How a nanobody grips a bacterial AAA-ATPase-like domain, one mutation at a time

The surface in play here is a mixed one. The nanobody covers a stretch of loop running into a strand, the faces of nearby helices, and the tail end of the target chain. Some of that surface is greasy, some is polar, and charges of both signs are scattered through it. The target is an AAA-ATPase-like domain-containing protein from bacteria, and the sequence used may be only one domain of it. Every structure and every binding result below is a computer estimate, judged from predicted interfaces; nothing has been measured at the bench.

Target sequence: MVDDFEKDNPGFFYNPSKTFIDLYMKSGFYIAELVKRLYNSKCLKNTFPNFEERLKRILENQVCGFVPSPFIYNISTNFIFGNLSRDISRKNFVLEDTIPAAKEGKLQKLVDKYFE

Starting nanobody sequence: EVQLLESGGGLVQPGGSLRLSCAASGRTLGGNKYAWFRQAPGKERELVSEIKNKGVKFYADSVKGRFTISRDNSKNTLYLQMNSLKPEDTAVYYCNARKMTFLSYEDYWGQGTLVTVSS

Structure prediction before any mutation:
């Protein structure tokens, strides 16, 4: 399992350069779990000892998602960000329904448009 | 498949400089995020620096102002210029290349090059 492999090989899956995407966000639970795992990883703690910088790195550079409606956007971003500082950008969470792009075979073009 | 080969490590006195190179084979460096990581004996691996596809650079606080990441797409080579070296910079330095697609995730590591900063 990924967790067992990461335990034996710290920083292989959970490191500051790894990026994760949710193509069709709902509650934000998947993103929130990734944030928790990245935040608690030894590699991120070593690179970003300050907890605020660590969270900023994760939320602005590592996790990202497409959210299909404004209602879900508000619910999911409130869940993910909670009471965190407004200084942390929400730019990685994009209000966009990915279904049309998926049906046209254009998902990679959409990903490239918003994320690098 | 991408293969990464680091070079340029060695023994240097405090205050000295080294330039690390990472030669990529099998595909160009374009379209990927590239990074240097390091790991000192008995310590956890840490991110030193990265450069994104569009040229945005990141440096860890411990190296900011002393290290410079760059790439030469014509030579498929990533560089790390390390100035004002300190004993704390002693580590094995790893080159990393990453490419994300909506279907898969590509992640490549070099074997590392040792940098020793000692009197």
């Amino acid at each position: 399992m990924v967790d067992d492999f990461e335990k034996d090989n710290p920083g292989f899956f959970y490191n500051p350069s790894k990026t994760f995407i949710d193509l069709y966000m709902k509650s934000g639970f998947y993103i929130a779990e990734l944030v928790k795992r990245l935040y608690n990883s030894k590699c991120l703690k070593n690179t970003f000892p300050n907890f605020e910088e660590r969270l900023k790195r994760i939320l602005e550079n590592q996790v990202c998602g497409f959210v299909p409606s404004p209602f879900i956007y508000n619910i999911s971003t409130n869940f993910i960000f909670g009471n965190l500082s407004r200084d942390i950008s929400r730019k990685n969470f994009v209000l966009e329904d990915t279904i049309p792009a998926a049906k046209e075979g254009k998902l990679q073009k959409l990903v490239d448009k918003y994320f690098e | 498949e991408v293969q990464l080969l680091e070079s340029g490590g060695g023994l240097v006195q405090p205050g000295g400089s080294l330039r690390l190179s990472c030669a990529a084979s099998g595909r160009t460096l374009g379209g990927n995020k590239y990074a240097w990581f390091r790991q000192a004996p008995g310590k956890e691996r840490e991110l030193v620096s990265e450069i994104k596809n569009k040229g945005v650079k990141f440096y860890a606080d411990s190296v900011k102002g002393r290290f410079t990441i760059s790439r030469d797409n014509s030579k498929n080579t990533l560089y790390l210029q390390m100035n004002s070296l300190k004993p704390e910079d002693t580590a094995v330095y790893y080159c990393n290349a990453r490419k994300m697609t909506f279907l898969s995730y590509e992640d490549y590591w070099g074997q590392g090059t040792l940098v020793t900063v000692s009197s």

Binder residues are numbered straight along the chain, not by an antibody scheme.

In the starting model, the binder's CDR1 residue Lys33 sits on the target's Ser17 and hydrogen-bonds to its backbone. In CDR2, Glu50 forms a salt bridge with target Arg57, Lys52 and Lys54 lie against target Glu116, and Phe58 rests on target Phe48. CDR3 covers the middle: Met100 sits on target Thr19 and Ile21, Phe102 on target Leu23, Leu107 and Gln108, and Tyr105 on target Lys18 and Thr19. The framework helps too, with Phe37, Glu44, Glu46 and Leu47 all touching the target. Each round below changes the best design so far, and a mutation is kept only if the predicted binding improves.

The first round is Thr101Ser, in CDR3. Honestly, the Thr101Ser mutant looks like an improvement in the predictions, so Ser101 is carried forward. The odd part is that the contact gets thinner. Thr101 rests against target Gln108, while Ser101 only grazes Gln108 and target Ile21. Serine keeps the hydroxyl and drops a methyl group, but the listed contacts don't explain why that should help.

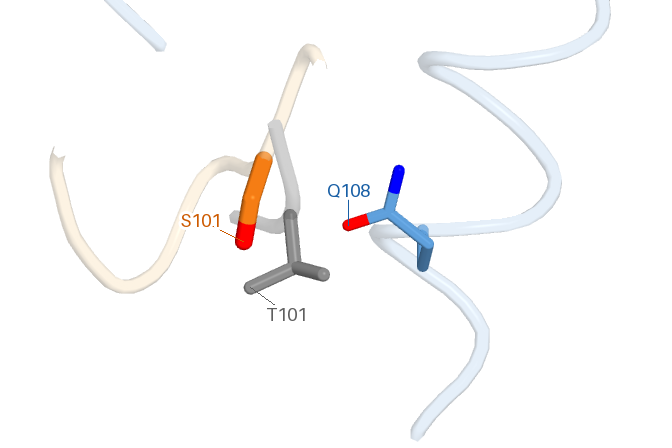
Close-up of Thr101Ser, with the old side chain in gray, the new one in orange and target residue Gln108 in blue. These views use one predicted model apiece and draw its polar contacts as dashes; the discussion ignores those that don't recur across predictions.

Next comes Phe58Asn, in CDR2. Modelled in complex with the target, the Phe58Asn variant is seemingly a much weaker binder, and Phe58 stays. Before the change, Phe58 lies against target Phe48, one aromatic ring meeting another. With Asn58 the model no longer settles on a reliable placement, so there are no new contacts to read. A likely reason is that asparagine is smaller and polar, and so a poor replacement for a ring against a greasy partner.

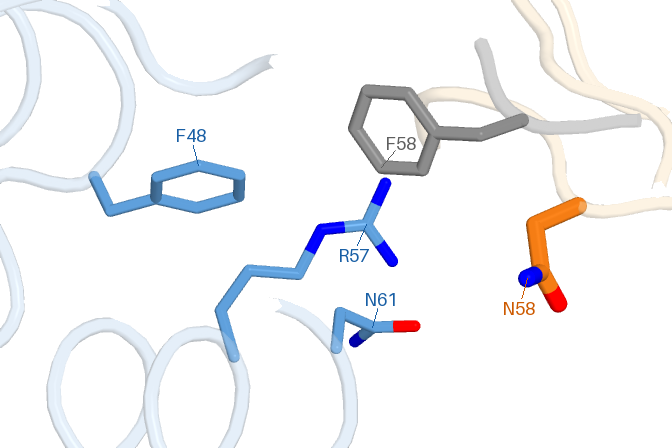
Close-up of Phe58Asn, with target residues Phe48, Arg57 and Asn61.

The following round pairs Phe58Ser in CDR2 with Phe102Pro in CDR3. Together, Phe58Ser and Phe102Pro are predicted to weaken binding severely, and neither is kept. Phe58 gives up the same partner as before, target Phe48. Phe102 had been resting on target Leu23, Leu107 and Gln108. Neither replacement has a trustworthy position in the model. Both swaps remove a large aromatic side chain, which probably costs greasy contact. Since Phe58Asn did comparable damage alone, this pair can't tell us how much Phe102Pro adds.

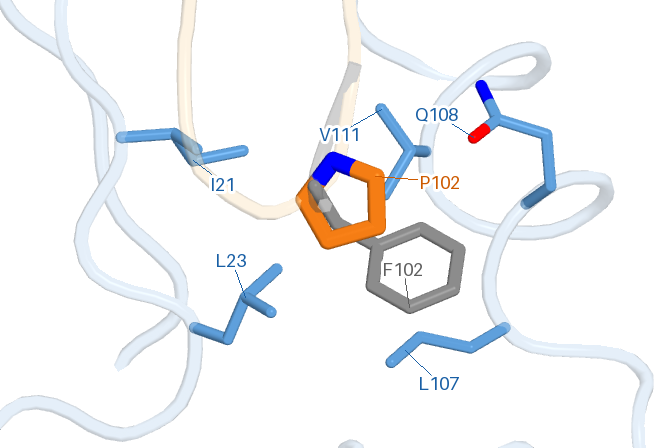
Close-up of Phe102Pro, with target residues Ile21, Leu23, Leu107, Gln108 and Val111.

Now Val56Tyr in CDR2 goes in together with Tyr105Met in CDR3. Predicted engagement of the target by the Val56Tyr, Tyr105Met variant wanes, and the best design so far is unchanged. Val56 makes only a glancing contact with target Glu116, and Tyr56 holds no steady contact at all. Tyr105 sits on target Phe20 and hydrogen-bonds to target Tyr30. Met105 keeps Phe20 and adds target Thr19, but the hydrogen bond is gone, as expected for a side chain with no hydroxyl. Elsewhere, binder Ser101 gains a hydrogen bond to target Gln108 and binder Leu47 settles on target Thr47, while binder Glu44 leaves target Asn46. The lost bond may be part of the story, but the two mutations aren't separated here.

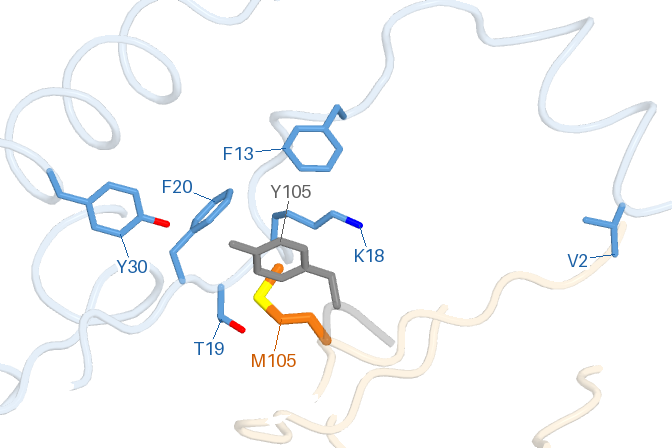
Close-up of Tyr105Met, with target residues Val2, Phe13, Lys18, Thr19, Phe20 and Tyr30.

Back to position 101 with Ser101Ala. Summary line: Ser101Ala and predicted binding to the target. Direction: none. Ser101 stays. The serine brushes target Ile21 and Gln108, and the alanine brushes only Gln108. Neighbouring Met100 on the binder picks up contact with target Val111. Removing the hydroxyl makes no visible difference, which suggests that it isn't doing much work in this pose.

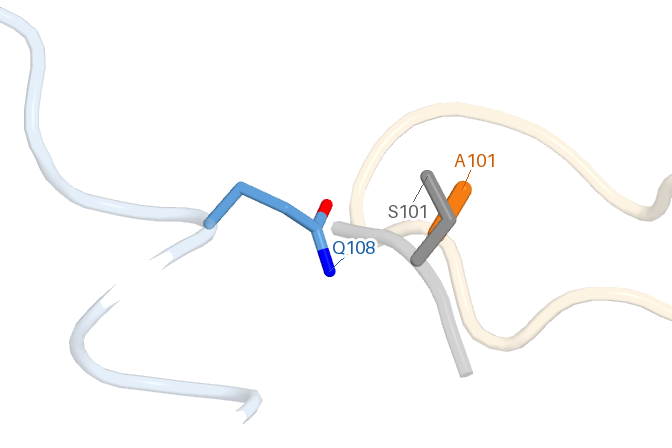
Close-up of Ser101Ala, with target residue Gln108.

Ala35Val is next, at the edge of CDR1. Predicted binding was evaluated for Ala35Val, which hurt it, so Ala35 stays. On paper the local contact improves: Ala35 barely reaches target Ser17, while Val35 rests firmly on it. Binder Met100 also gains target Val111, and binder Ser101 gains a hydrogen bond to target Gln108. The losses are spread out, though. Binder Phe37 leaves target Cys43, Tyr105 leaves target Phe20, and Trp109 leaves target Phe12. One reading is that the bulkier side chain disturbs its aromatic neighbours by more than its own contact repays.

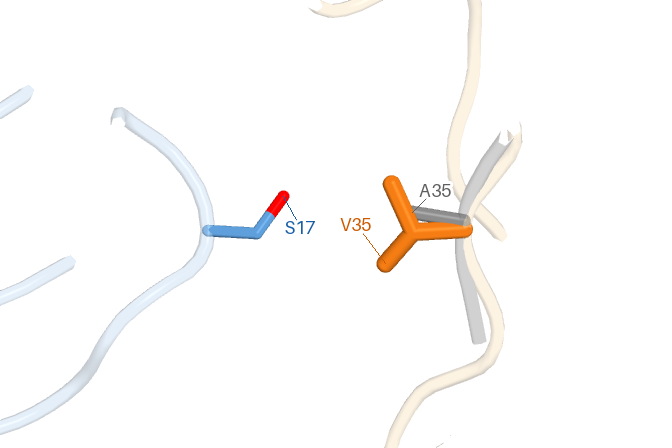
Close-up of Ala35Val, with target residue Ser17.

Then Lys54Leu, in CDR2. Honestly, the Lys54Leu mutant looks like a step backward in the predictions, and a big one, so Lys54 stays. Lys54 lies along target Glu116, and its backbone also hydrogen-bonds to that residue. With Leu54 the model can't place the interface reliably. The plain inference is charge: lysine is positive and suits an acidic glutamate, while leucine offers it only grease.

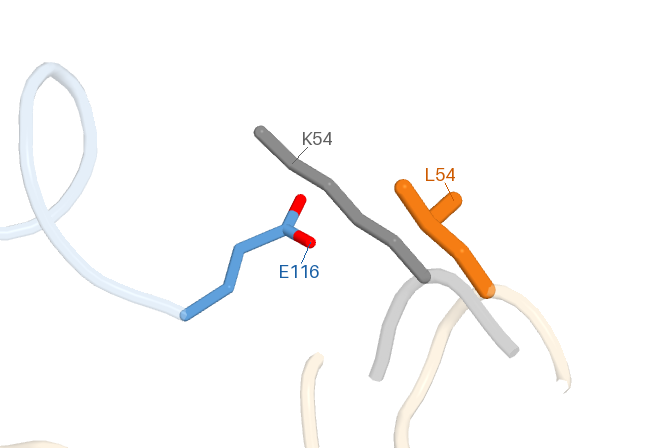
Close-up of Lys54Leu, with target residue Glu116.

Asn96Asp is the next mutation, at the start of CDR3. Modelled in complex with the target, the Asn96Asp variant is seemingly no different as a binder, and Asn96 is retained. Asn96 just grazes target Ser17, whereas Asp96 forms a hydrogen bond with it. You might expect a new hydrogen bond to show up in the result. Here it doesn't, perhaps because one polar contact to a small serine is worth little overall.

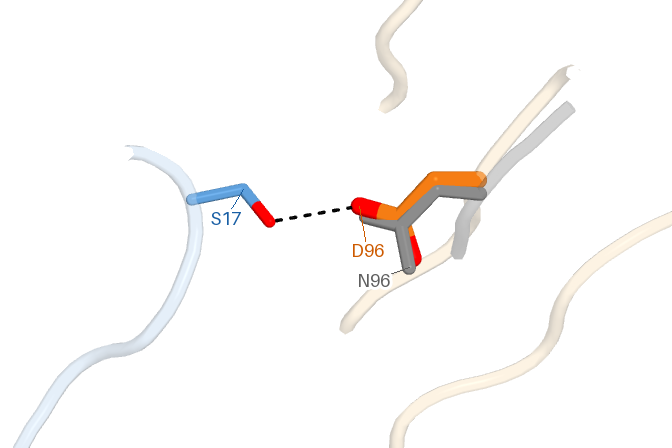
Close-up of Asn96Asp, with target residue Ser17.

A bigger jump follows, with four mutations at once: Ala35Lys, Phe102Tyr, Tyr105Phe and Asp107Tyr. The combination is predicted to weaken binding drastically, and none of the four is carried forward. In the best design so far, Ala35 touches target Ser17 lightly, Phe102 covers target Leu23, Leu107 and Gln108, Tyr105 sits on target Phe20 and hydrogen-bonds to target Tyr30, and Asp107 forms a salt bridge with target Lys18. None of the replacements has a dependable pose. Asp107Tyr does remove a negative charge that faced a lysine, which plausibly hurts, but with four changes together no single one can be blamed.

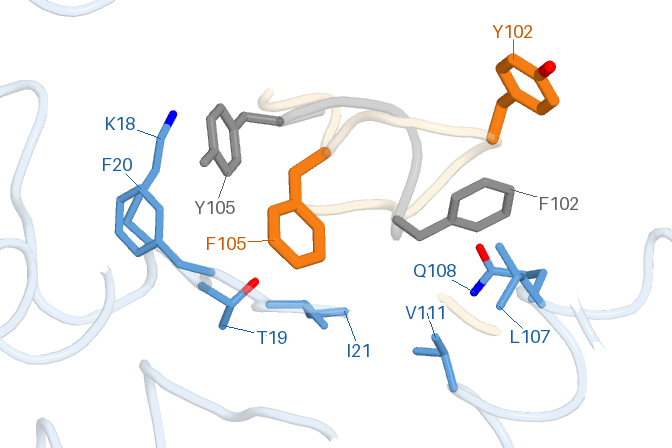
Close-up of Tyr105Phe and Phe102Tyr, with the variant laid onto the earlier design's pose and target residues Lys18, Thr19, Phe20, Ile21, Leu107, Gln108 and Val111.

One of those four now gets its own round: Phe102Tyr. Predicted engagement of the target by the Phe102Tyr variant intensifies, and Tyr102 joins Ser101 in the best design so far. The contacts look the same before and after, with target Leu23, Leu107 and Gln108 under the ring each time. Tyrosine keeps the aromatic ring and adds a hydroxyl, but no new hydrogen bond is listed, so the contacts leave the gain unexplained. It's also a good reminder that a mutation can sit inside a failed combination and still do well alone.

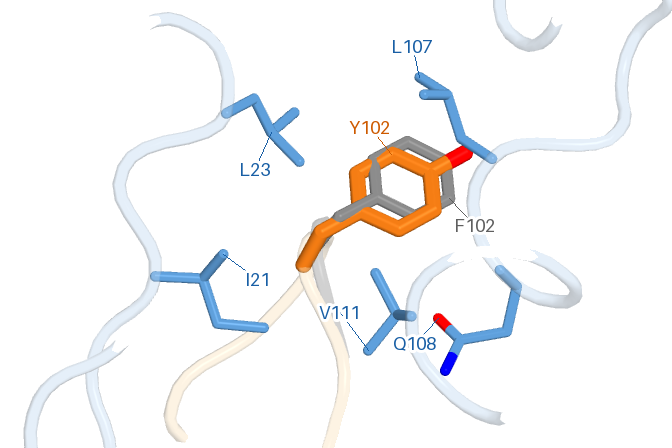
Close-up of Phe102Tyr, with target residues Ile21, Leu23, Leu107, Gln108 and Val111.

Next is Tyr105Asp, again in CDR3. Summary line: Tyr105Asp and predicted binding to the target. Direction: none. Tyr105 stays for now. The chemistry changes a lot for a flat result. Tyr105 rests on target Thr19 and Phe20, hydrogen-bonds to target Tyr30, and uses its backbone to bond target Lys18. Asp105 instead makes a salt bridge with Lys18 and a hydrogen bond to Thr19. Binder Glu50 gains a hydrogen bond to target Ser17 and binder Asn53 gains one to target Glu116, but binder Lys52 and Lys54 both let go of Glu116. Perhaps the new charge pairing is cancelled by what the lysines lose.

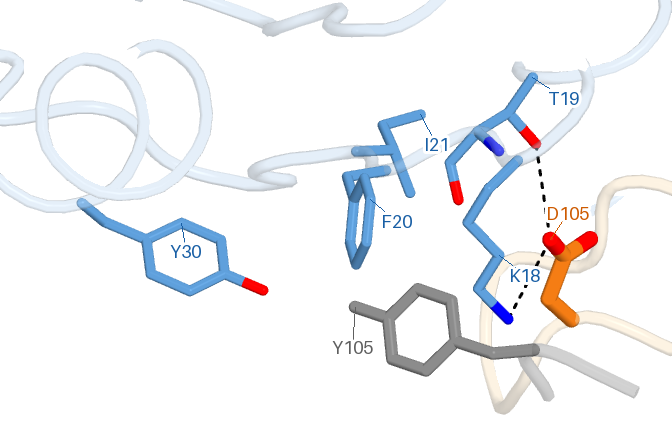
Close-up of Tyr105Asp, with target residues Lys18, Thr19, Phe20, Ile21 and Tyr30.

The same mutation returns with a partner: Val56Ser plus Tyr105Asp. Predicted binding was evaluated for Val56Ser with Tyr105Asp, and the pair helped, so both are carried forward. Ser56 skims target Glu116 just as Val56 did. Asp105 again forms its salt bridge with target Lys18 and also lies against it. Binder Glu50 gains a hydrogen bond to target Ser17, while binder Asn96 loses one to the same residue. This time the contacts of Lys52 and Lys54 with Glu116 are not among the losses, which may be why the aspartate now pays off. Tyr105Asp was neutral without Val56Ser, and Val56Ser hasn't been tried by itself, so the credit belongs to the pair.

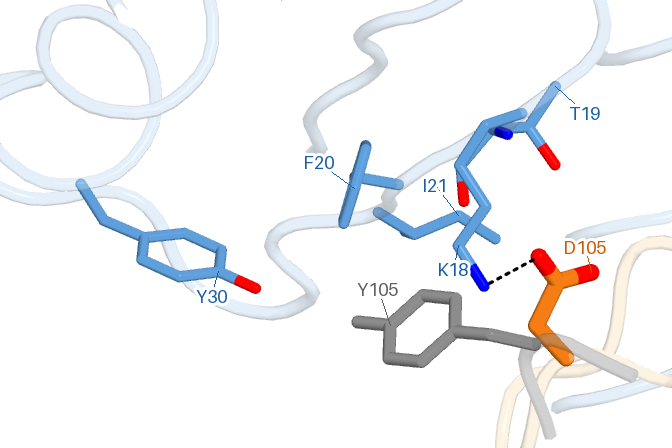
Close-up of Tyr105Asp in the variant that also carries Val56Ser, with target residues Lys18, Thr19, Phe20, Ile21 and Tyr30.

Another set of four follows: Leu29Phe in CDR1, Asn53Lys in CDR2, and Met100Leu and Ser101Thr in CDR3. Honestly, the Leu29Phe, Asn53Lys, Met100Leu, Ser101Thr mutant looks like an improvement in the predictions, and all four are carried forward. Position 101 is therefore back to its starting threonine. The most visible change is at 53. Asn53 only brushed target Glu116, but Lys53 rests on it, makes a salt bridge with target Asp112, and hydrogen-bonds to the backbone of target Asp112 and Phe115. Leu100 keeps Met100's contacts with target Thr19, Ile21, Val111 and Phe115, plus the backbone hydrogen bond to target Gln108, and gives up only target Cys64. Thr101 loses Ser101's hydrogen bond to Gln108, and position 29 touches nothing steadily either way. A positive side chain near two acidic residues is a reasonable guess at what helps, but the four were never separated.

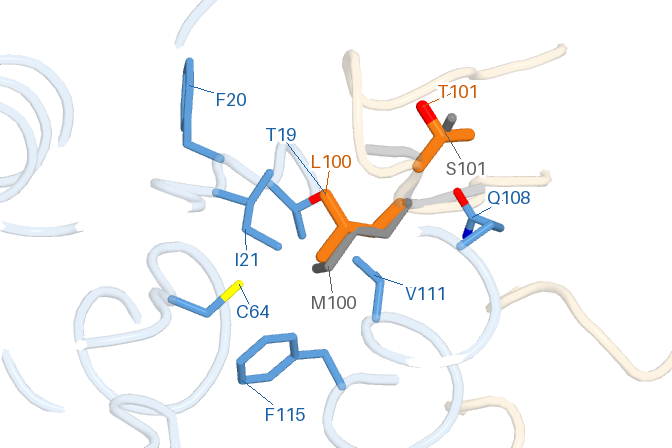
Close-up of Met100Leu and Ser101Thr, with target residues Thr19, Phe20, Ile21, Cys64, Gln108, Val111 and Phe115.

Leu100Tyr now tests the middle of CDR3. Modelled in complex with the target, the Leu100Tyr variant is seemingly a weaker binder, and Leu100 stays. Leu100 is tucked among target Thr19, Ile21, Val111 and Phe115. Tyr100 keeps Thr19, moves onto target Glu116 and hydrogen-bonds to its backbone, but the other three contacts go, along with the backbone bond to target Gln108. Binder Lys99 also loses its salt bridge with target Asp112. Tyrosine is larger and more polar than leucine, so it probably suits this greasy spot less well.

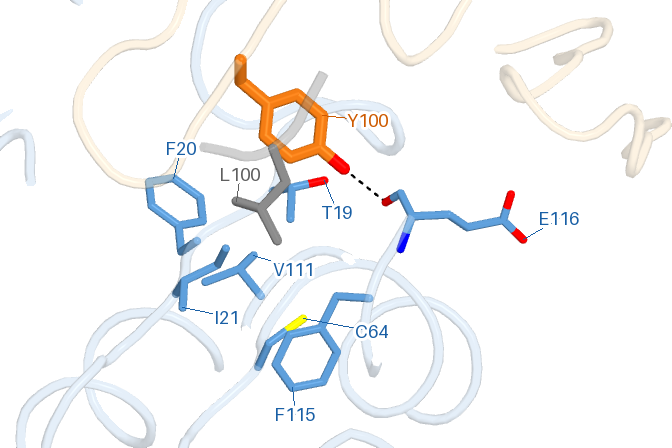
Close-up of Leu100Tyr, with target residues Thr19, Phe20, Ile21, Cys64, Val111, Phe115 and Glu116.

Ser56Gly, in CDR2, is a small change. Ser56Gly is predicted to have no effect on binding, and Ser56 stays. Neither residue holds a steady contact with the target in these models, so losing the serine side chain costs nothing visible.

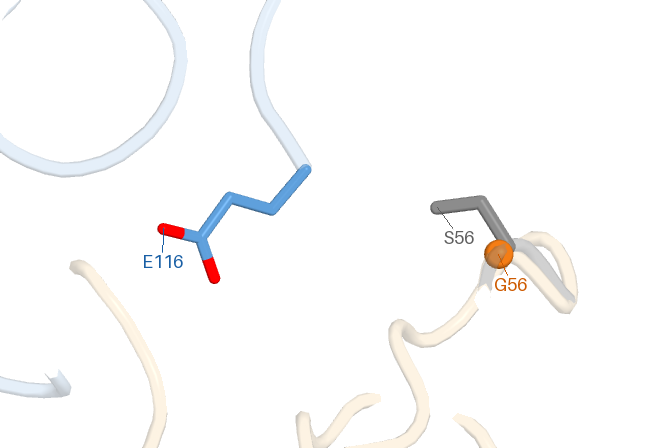
Close-up of Ser56Gly, with target residue Glu116.

Two CDR2 lysines change together in the next round, Lys52Asn and Lys54Ala. Predicted engagement of the target by the Lys52Asn, Lys54Ala variant wanes badly, and both lysines stay. Lys52 hydrogen-bonds to target Asn61 and lies on target Glu116. Lys54 also lies on Glu116 and bonds to it through its backbone. Asn52 and Ala54 keep no steady contact. Binder Lys33 gains hydrogen bonds to target Thr19 and the backbone of Asn61, but binder Asp105 loses its salt bridge with target Lys18, and binder Phe37 and Arg45 both leave target Phe12. Taking two positive charges away from an acidic residue is the likely problem. Lys54Leu was already very damaging alone, so the share owed to Lys52 stays open.

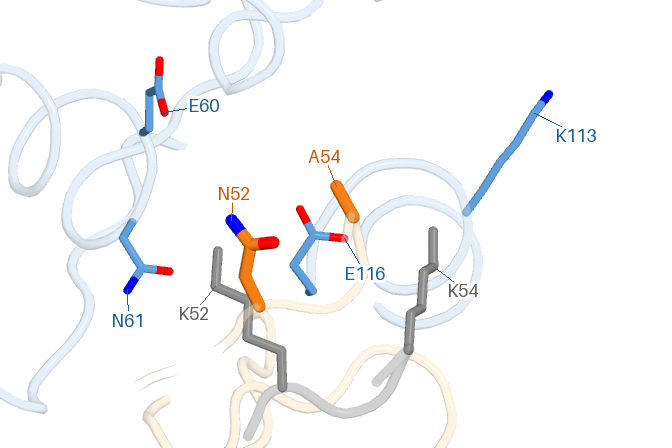
Close-up of Lys52Asn and Lys54Ala, with target residues Glu60, Asn61, Lys113 and Glu116.

Then Ser56Pro in CDR2 is combined with Thr101Glu in CDR3. Summary line: Ser56Pro with Thr101Glu and predicted binding to the target. Direction: downward. Neither is kept. Both new residues actually touch more than the old ones: Pro56 rests on target Glu116, and Glu101 rests on target Gln108, where Thr101 only grazed it and Ile21. Meanwhile binder Lys99 loses its salt bridge with target Asp112, and binder Leu100 leaves target Thr19. Those losses may outweigh the gains, though the pair doesn't show which mutation is responsible.

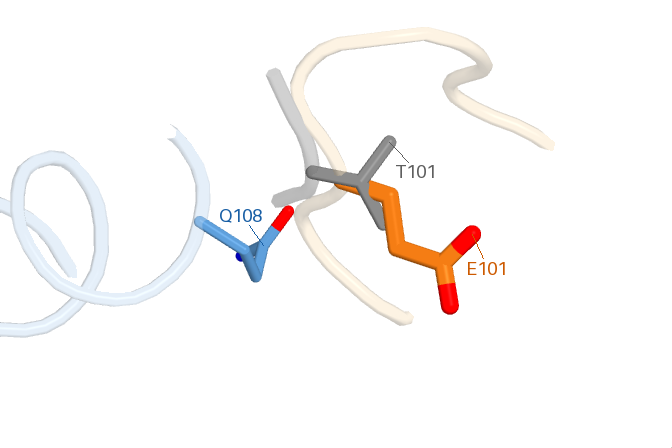
Close-up of Thr101Glu, with target residue Gln108.

Tyr102Met revisits a position that has already moved once. Predicted binding was evaluated for Tyr102Met, which neither helped nor hurt, so Tyr102 stays. Methionine rests on the same target residues, Leu23, Leu107 and Gln108, and keeps the backbone hydrogen bond to Gln108. It seems that a sizeable side chain able to cover this patch is enough here, even without a ring.

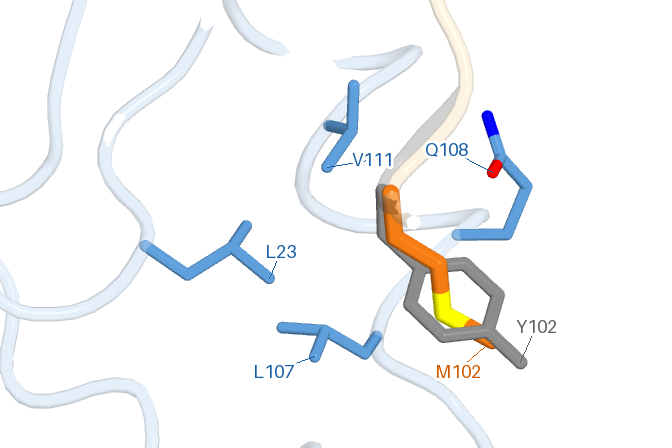
Close-up of Tyr102Met, with target residues Leu23, Leu107, Gln108 and Val111.

Lys33Tyr takes us to CDR1. Honestly, the Lys33Tyr mutant looks like a step backward in the predictions, and a large one, so Lys33 stays. This one is a puzzle. Lys33 hydrogen-bonds to the backbone of target Ser17 and lies on that residue, with the drawback of sitting near the positive charge of target Arg57. Tyr33 keeps the backbone bond, adds another to Ser17's side chain, and removes the like charge. Binder Glu50 does lose its hydrogen bond to Ser17, and binder Asp105 leaves target Thr19, but those look too modest to account for so large a drop. The contacts don't really explain it.

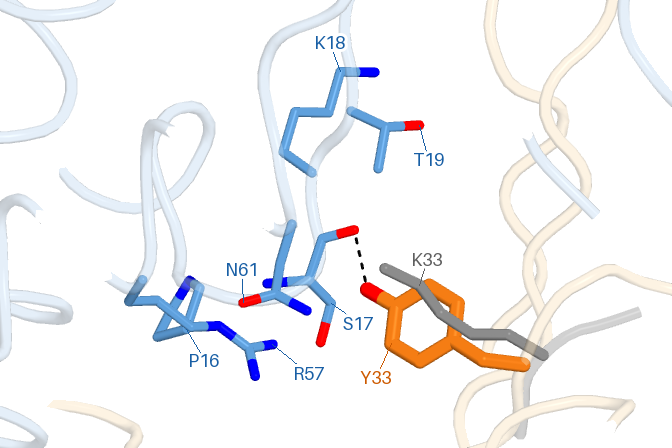
Close-up of Lys33Tyr, with target residues Pro16, Ser17, Lys18, Thr19, Arg57 and Asn61.

That leaves the design from the Leu29Phe, Asn53Lys, Met100Leu, Ser101Thr round as the overall best, and it is predicted to bind far better than the start. It differs from the starting nanobody by Leu29Phe, Asn53Lys, Val56Ser, Met100Leu, Phe102Tyr and Tyr105Asp.

Best nanobody sequence: EVQLLESGGGLVQPGGSLRLSCAASGRTFGGNKYAWFRQAPGKERELVSEIKKKGSKFYADSVKGRFTISRDNSKNTLYLQMNSLKPEDTAVYYCNARKLTYLSDEDYWGQGTLVTVSS

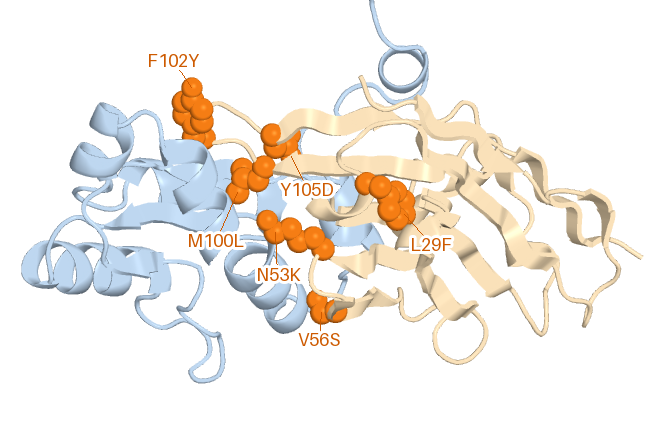
The whole complex, with the target in pale blue, the binder in pale orange and the side chains that differ from the start as orange spheres.

So what does this target want from a binder, as far as the predictions go? They favor positive charge from CDR2 against the acidic end of the target. Lys54 beside target Glu116 is the clearest case, since leucine there is very damaging alone. Lys52 looks useful, but was only tested alongside a change at 54. Lys53, reaching target Asp112, arrived in a winning group and was never isolated.

They favor an aromatic at 58 against target Phe48, and advise against small polar replacements there. At 100 they favor a nonpolar side chain such as leucine or methionine among target Ile21, Val111 and Phe115, and not tyrosine. At 102 they favor a side chain big enough to cover target Leu23 and Leu107: tyrosine is predicted to beat phenylalanine, and methionine matches tyrosine.

Near target Lys18, a negative residue at 105 is a sensible choice, though it only paid off together with Val56Ser. Keep Lys33, even though the reason is unclear, and keep Ala35 small. Position 56 is content with serine or glycine, while tyrosine and proline appeared only in losing pairs. Position 101 accepts serine, alanine or threonine, and glutamate there remains doubtful.

The broader lesson is to avoid counting contacts as if they were binding. Several mutations gained a contact and were still predicted to be neutral or worse, and two of the improvements came with no visible gain in contact at all.